Biochemist: The target is the bacterial biotin carboxyl carrier protein of acetyl-CoA carboxylase: MVGTFYSAPEPGADPYVKAGSRVAAGQVVCIIEAMKIMNEIEAEVAGLVREVCVENAQPVEFGQPLFRVDPHG

The starting nanobody, numbered sequentially, is: QVQLQESGGGLVQPGGSLRLSCAASGSISDMARMGWYRQPPGKQREWVATIFRSGFIRYADSVKGRFAISRDNAKNTVYLQMNDLKPEDTAVYYCNAEDSRGNSWGQGTQVTVSS

This is the structural model for those sequences.
Amino acid sequence: MVGTFYSAPEPGADPYVKAGSRVAAGQVVCIIEAMKIMNEIEAEVAGLVREVCVENAQPVEFGQPLFRVDPHG
Amino acid sequence: QVQLQESGGGLVQPGGSLRLSCAASGSISDMARMGWYRQPPGKQREWVATIFRSGFIRYADSVKGRFAISRDNAKNTVYLQMNDLKPEDTAVYYCNAEDSRGNSWGQGTQVTVSS
């Protein structure tokens, strides 16, 4: 699936998460927009976000990593 | 980066309508999202509406059903149709455009709803 990655809920808003953020399982961490479908993506595990792998408004492909989360951080 | 210029603000009576325009200095077809914010007197800037490149649209609850965002890529312009205006809608309205390099903001246009 090819889509567009958004780090924030609206343009100009603060990102959902950044490197150093703590996330809970089920927490929304980004939006992926594909073919007029907007999908809020939730963290699968709780942990410390070590890296946001994609810049805001960049295209993404199926299987592309979006975040690195350290469950022991 | 794109330059944005809002227009269409003014003084209007409660229940009236205005259409705001946000003209871009370049193509908006490459913008991932465009939207409107507003800053009421003495308050923080608040989100109003967003249109995604795909045409998907979101609104703040306070304006849903009264405001309509649209875009015209051929004219490089985004619009905000504001109907059934209320005194609470009084604010400076700002246009925003987002691409991979960041966000561009307009200078704002004043909307005043008063009898």

All structures and binding outcomes here are computed predictions, not measurements.

Tighter or looser binding after the binder swap F52->R?

Structural biologist: Far looser, by prediction. F52, in CDR2, rests against the target's Y6, E33 and M38, while the arginine variant finds no reliable pose. Despite the nearby glutamate, this largely greasy patch seems to prefer a ring to a charge.

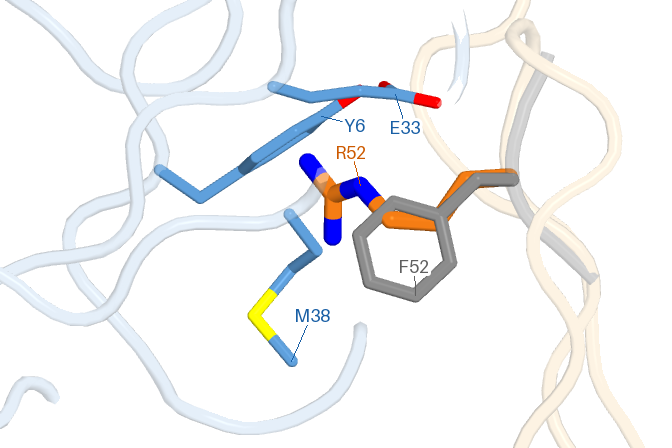
F52->R overlaid on the earlier pose near target Y6, E33 and M38, with the old side chain gray, the new orange and target residues blue. The close-ups each come from a single predicted structure, whose polar contacts are dashed; a bond that most other predictions lack is treated as absent in the text.

Biochemist: How does F52->L alter recognition of the target?

Structural biologist: Predicted recognition worsens sharply, and the docking is again uncertain. Leucine is hydrophobic too, so phenylalanine's broad, flat face probably matters.

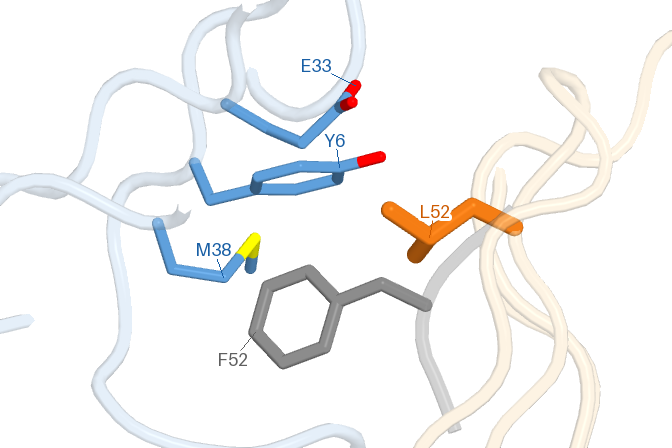
F52->L near target Y6, E33 and M38.

Biochemist: Relative to the parent, our best design so far, is R58->Y tighter or looser?

Structural biologist: Much looser in the model, with no dependable placement. R58, in CDR2, forms a salt bridge with target E10 and a hydrogen bond to P9's backbone. Neutral tyrosine cannot pair charges, which may explain the loss.

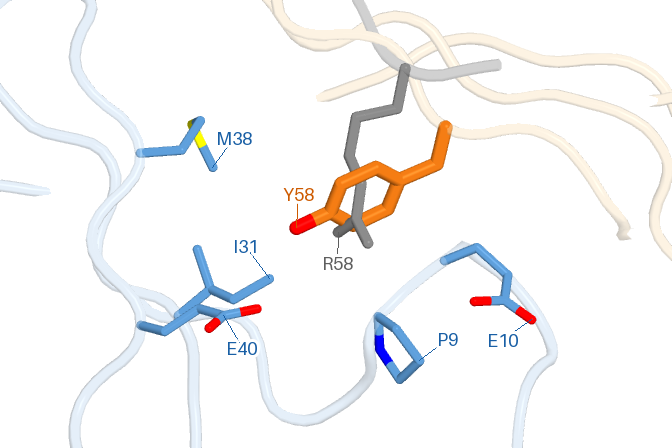
R58->Y near target P9, E10 and E40.

Biochemist: Suppose we introduce R33->Y. What happens to binding?

Structural biologist: It would probably weaken greatly. The binder's R33, in CDR1, lies against target Y6, E10 and P11 and hydrogen-bonds to the backbone of A8, P9 and E10. Tyrosine yields no settled complex, presumably because one hydroxyl cannot replace arginine's several donors.

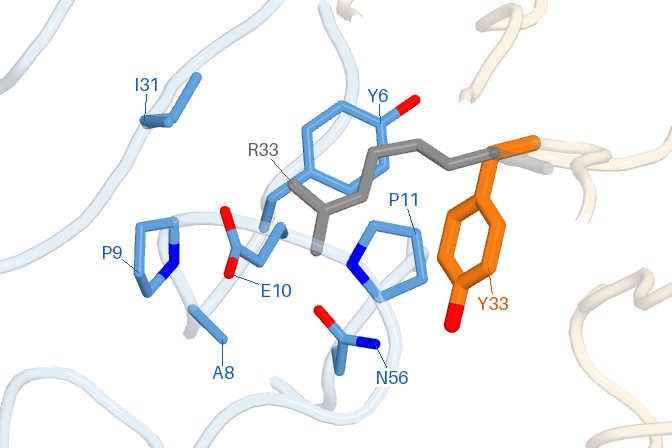
R33->Y near target Y6 and the A8 to P11 loop.

Biochemist: Tighter or looser with R33->L?

Structural biologist: Far looser, the prediction says, with no trustworthy pose. Leucine offers hydrophobic surface, but its side chain has no donors for that loop's backbone.

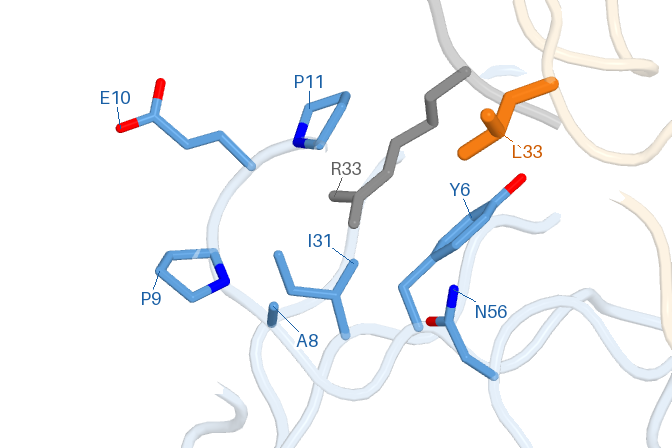
R33->L near target Y6, A8, P9, E10 and P11.

Biochemist: What does E98->Y do to recognition?

Structural biologist: Modelled recognition worsens greatly. E98, in CDR3, touches target P11 and hydrogen-bonds to N56. The variant has no convincing orientation; the ring may crowd the site or forfeit that bond.

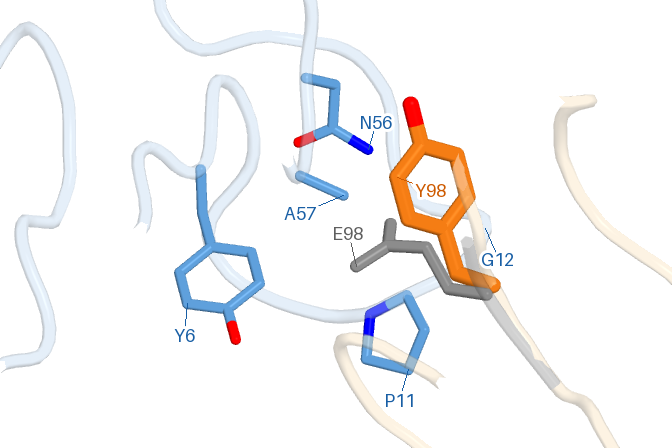
E98->Y overlaid on the earlier pose near target P11 and N56.

Biochemist: Is T50->W with N103->S tighter or looser than the parent?

Structural biologist: Much looser, as computed. T50, in CDR2, hydrogen-bonds to target E10 and sits against P11, while N103, in CDR3, bonds to G12's backbone. The variant fails to dock convincingly. Tryptophan may be too large, but neither swap is isolated.

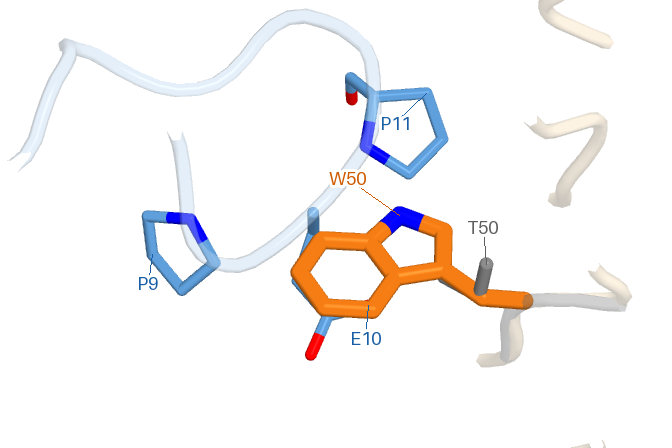
T50->W overlaid on the earlier pose near target P9, E10 and P11.

Biochemist: Suppose G35->H goes in?

Structural biologist: Binding would probably fall steeply. G35, in CDR1, only grazes target P11, and histidine leaves the pose unresolved. Having no side chain may be what makes room for the proline.

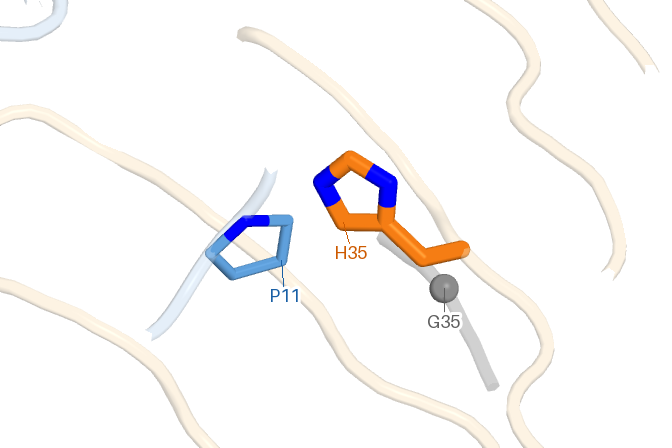
G35->H near target P11.

Biochemist: Tighter or looser after T50->D?

Structural biologist: Predicted far looser, without a reliable complex. Aspartate replaces the hydroxyl that bonds to target E10 with a negative charge, which likely repels it.

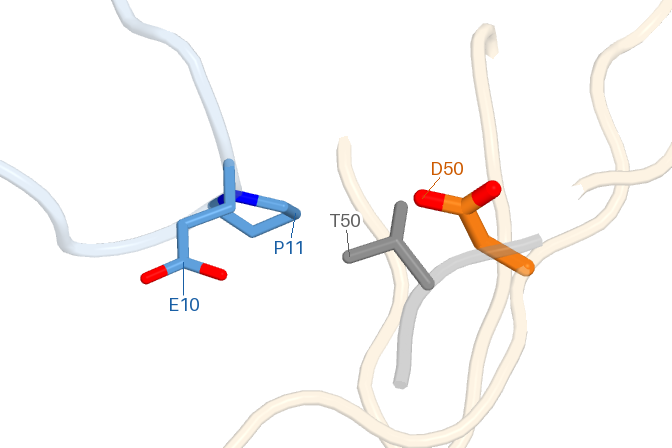
T50->D near target E10 and P11.

Biochemist: How does T50->V affect recognition?

Structural biologist: It worsens in the model, less severely, though the pose is still uncertain. Valine has nearly threonine's shape without its hydroxyl, suggesting the bond to target E10 matters.

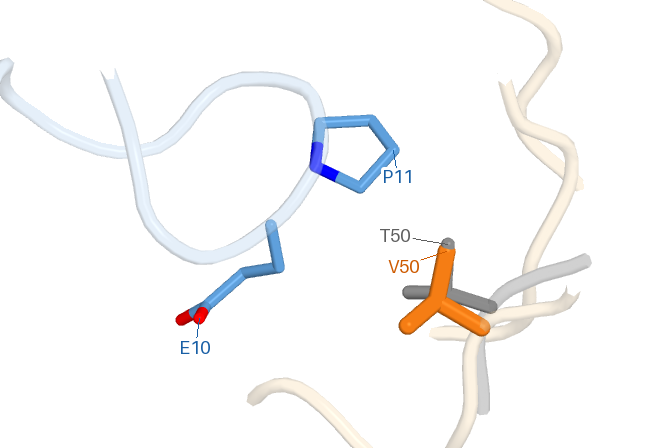
T50->V near target E10 and P11.

Biochemist: Against the parent, how does D99->E with N103->T fare?

Structural biologist: Tighter by prediction, so it becomes the parent. In CDR3, residue 99 skims target A57 before and after, while threonine loses the bond to G12 and just brushes it. Elsewhere, binder F52 gains contact with target I31, R58 a salt bridge to E40, and N96 a hydrogen bond to P11's backbone. The interface may settle differently, but neither swap alone can be credited.

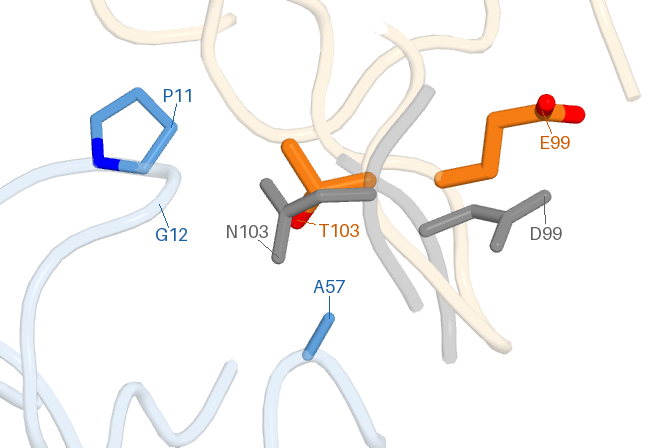
N103->T and D99->E near target P11, G12 and A57.

Biochemist: Suppose we combine M34->L and S54->G?

Structural biologist: Binding would likely weaken drastically, with no clear docking. M34, in CDR1, hardly meets target P11. S54, in CDR2, touches target K36 and hydrogen-bonds to E33 through both backbone and side chain. Losing its hydroxyl is a plausible cause, though M34->L could contribute.

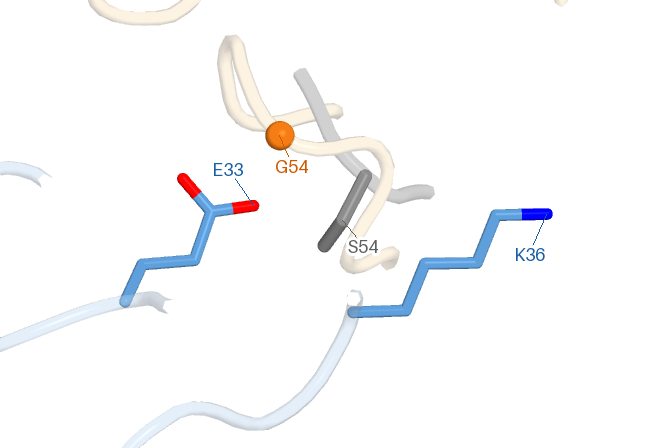
S54->G near target E33 and K36.

Biochemist: Tighter or looser after A32->L?

Structural biologist: Tighter in the prediction, and the swap is kept. Alanine, in CDR1, touches target Y6 and bonds to it through the backbone. Leucine retains both interactions and reaches T4 and A57, apparently covering surface that alanine leaves open.

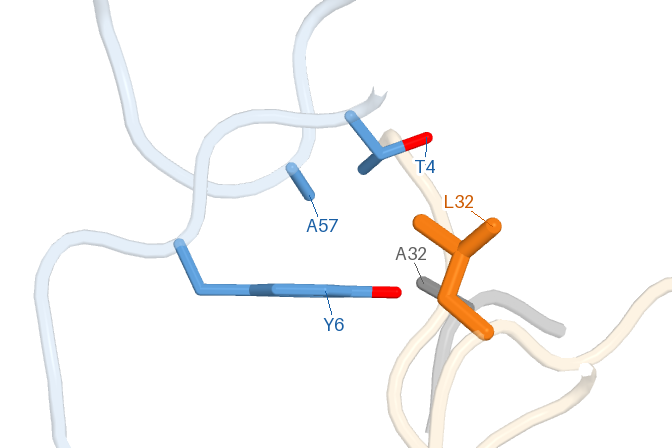
A32->L near target T4, Y6 and A57.

Biochemist: How does N96->I change recognition?

Structural biologist: Predicted recognition improves, and this variant is the new parent. N96, in CDR3, lies against target P11 and hydrogen-bonds to its backbone. Isoleucine keeps only the packing, so a hydrophobic neighbour for the proline ring seems worth more than that bond.

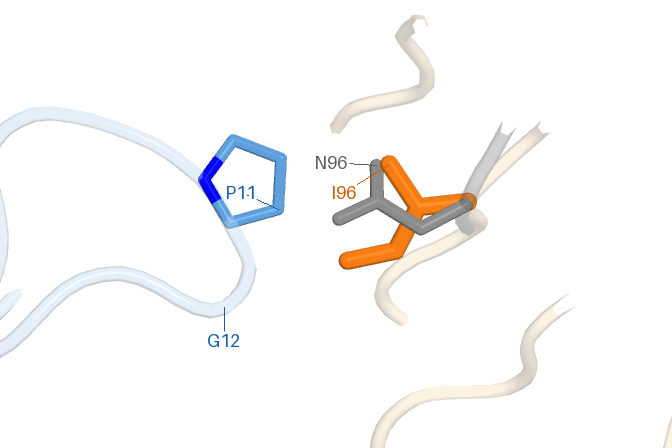
N96->I near target P11 and G12.

Biochemist: Is S100->V tighter or looser than that parent?

Structural biologist: Neither; predicted affinity is about level, so serine stays. A backbone hydrogen bond from this CDR3 residue to target Q58 gives way to glancing contacts with N56, A57 and Q58. Perhaps the bond contributes little.

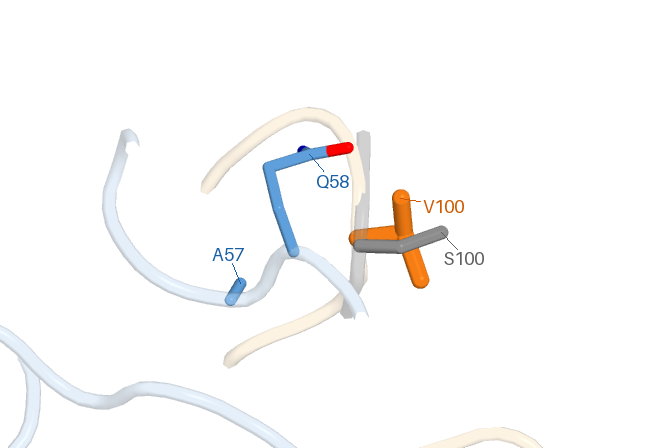
S100->V near target A57 and Q58.

Biochemist: Suppose R33->N and T50->H come together?

Structural biologist: Binding would probably collapse, and no credible pose emerges. Asparagine may be too short for arginine's bonds to the target's A8 and P9 backbone, and histidine too bulky beside E10 and P11. Their effects cannot be separated.

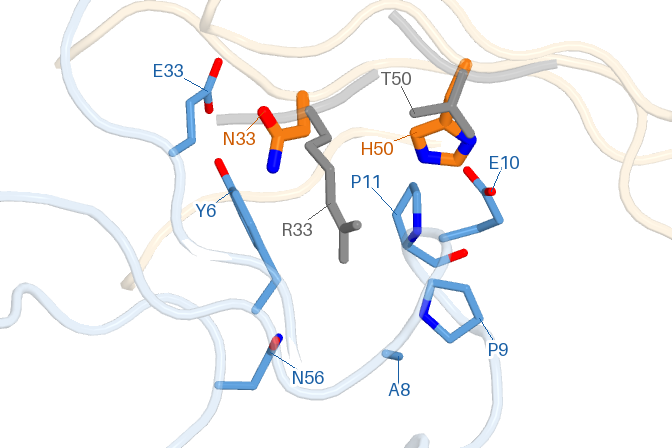
R33->N and T50->H overlaid on the earlier pose near target Y6, A8, P9, E10 and P11.

Biochemist: Tighter or looser with T103->Q?

Structural biologist: Neither, really, in the model, so threonine remains. It has no consistent target contact in this parent. Glutamine restores a bond to target G12's backbone, and binder Y37 gains contact with G12, yet these additions bring no evident benefit.

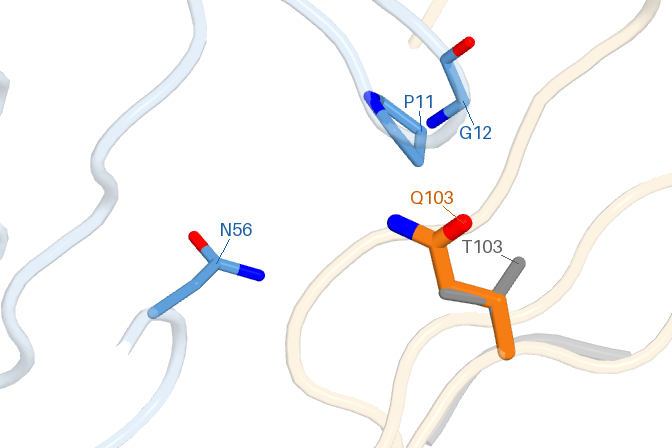
T103->Q near target P11, G12 and N56.

Biochemist: What does the reversal E99->D do to recognition?

Structural biologist: Predicted recognition is essentially unchanged, and the parent stands. Either acid only grazes target A57. Binder L32 loses its contact with T4 and its backbone bond to Y6, so the contacts don't explain the tie. It hints that N103->T mattered more in the earlier pair, though the background now differs.

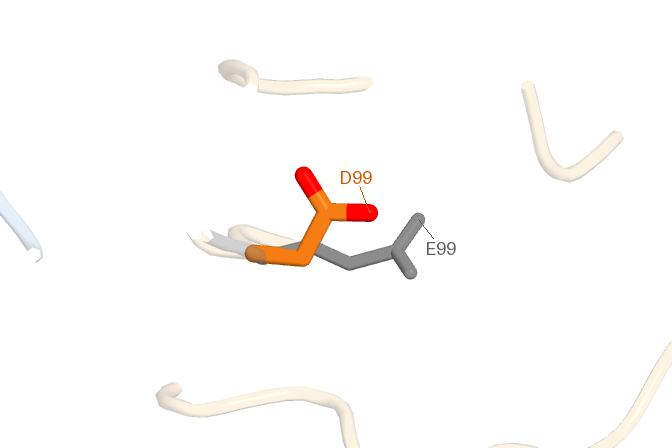
E99->D, with no target residue close enough to be drawn.

Biochemist: And is R33->Y tighter or looser on the current parent?

Structural biologist: Far looser by prediction, again with no settled pose. Arginine still touches target Y6, E10 and P11 and bonds to the A8 and P9 backbone. The gains elsewhere apparently cannot make up for losing it.

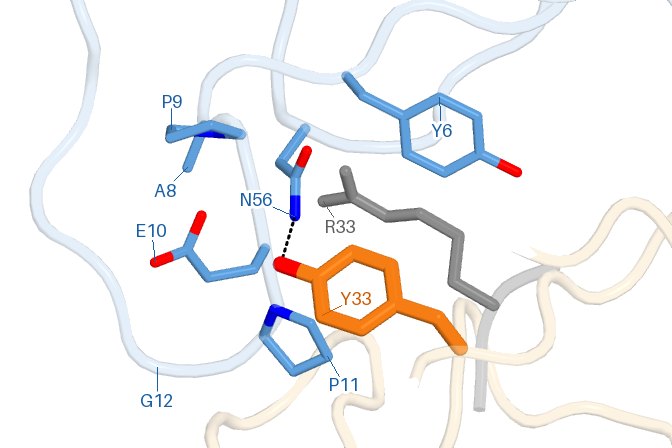
R33->Y near target Y6, A8, P9, E10 and P11.

Biochemist: Which design is best overall?

Structural biologist: The one carrying A32->L, N96->I, D99->E and N103->T. It is predicted to bind far better than the start, with moderate confidence in the interface.

Its sequence is: QVQLQESGGGLVQPGGSLRLSCAASGSISDMLRMGWYRQPPGKQREWVATIFRSGFIRYADSVKGRFAISRDNAKNTVYLQMNDLKPEDTAVYYCIAEESRGTSWGQGTQVTVSS

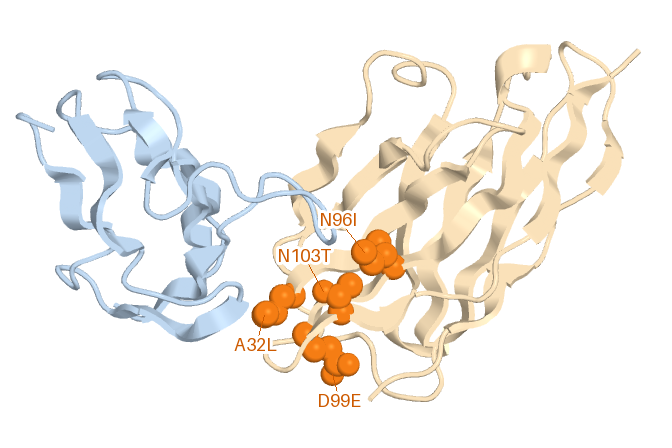
The whole final complex, target pale blue and binder pale orange, with side chains that differ from the start as orange spheres.

Biochemist: What does this target want from a binder?

Structural biologist: The predictions favor a close grip on its A8 to P11 loop: binder R33 donating hydrogen bonds to the backbone, T50 offering a small hydroxyl to E10, and R58 pairing with E10 and E40. Framework Y37 and W47 also meet this region, though neither is varied.

They also favor hydrophobic side chains of the right shape: aromatic F52 against target Y6, I31, E33 and M38, L32 over T4, Y6 and A57, and I96 against P11. Binder E98 is best kept for target N56, and probably S54 for target E33. Binder positions 99, 100 and 103 look more forgiving, and an added hydrogen bond need not help.

The changes to avoid, on these predictions, are replacing either arginine, losing the ring at 52, putting an acid or a purely greasy side chain at 50, and adding bulk at 35 or 98, close to the target's P11.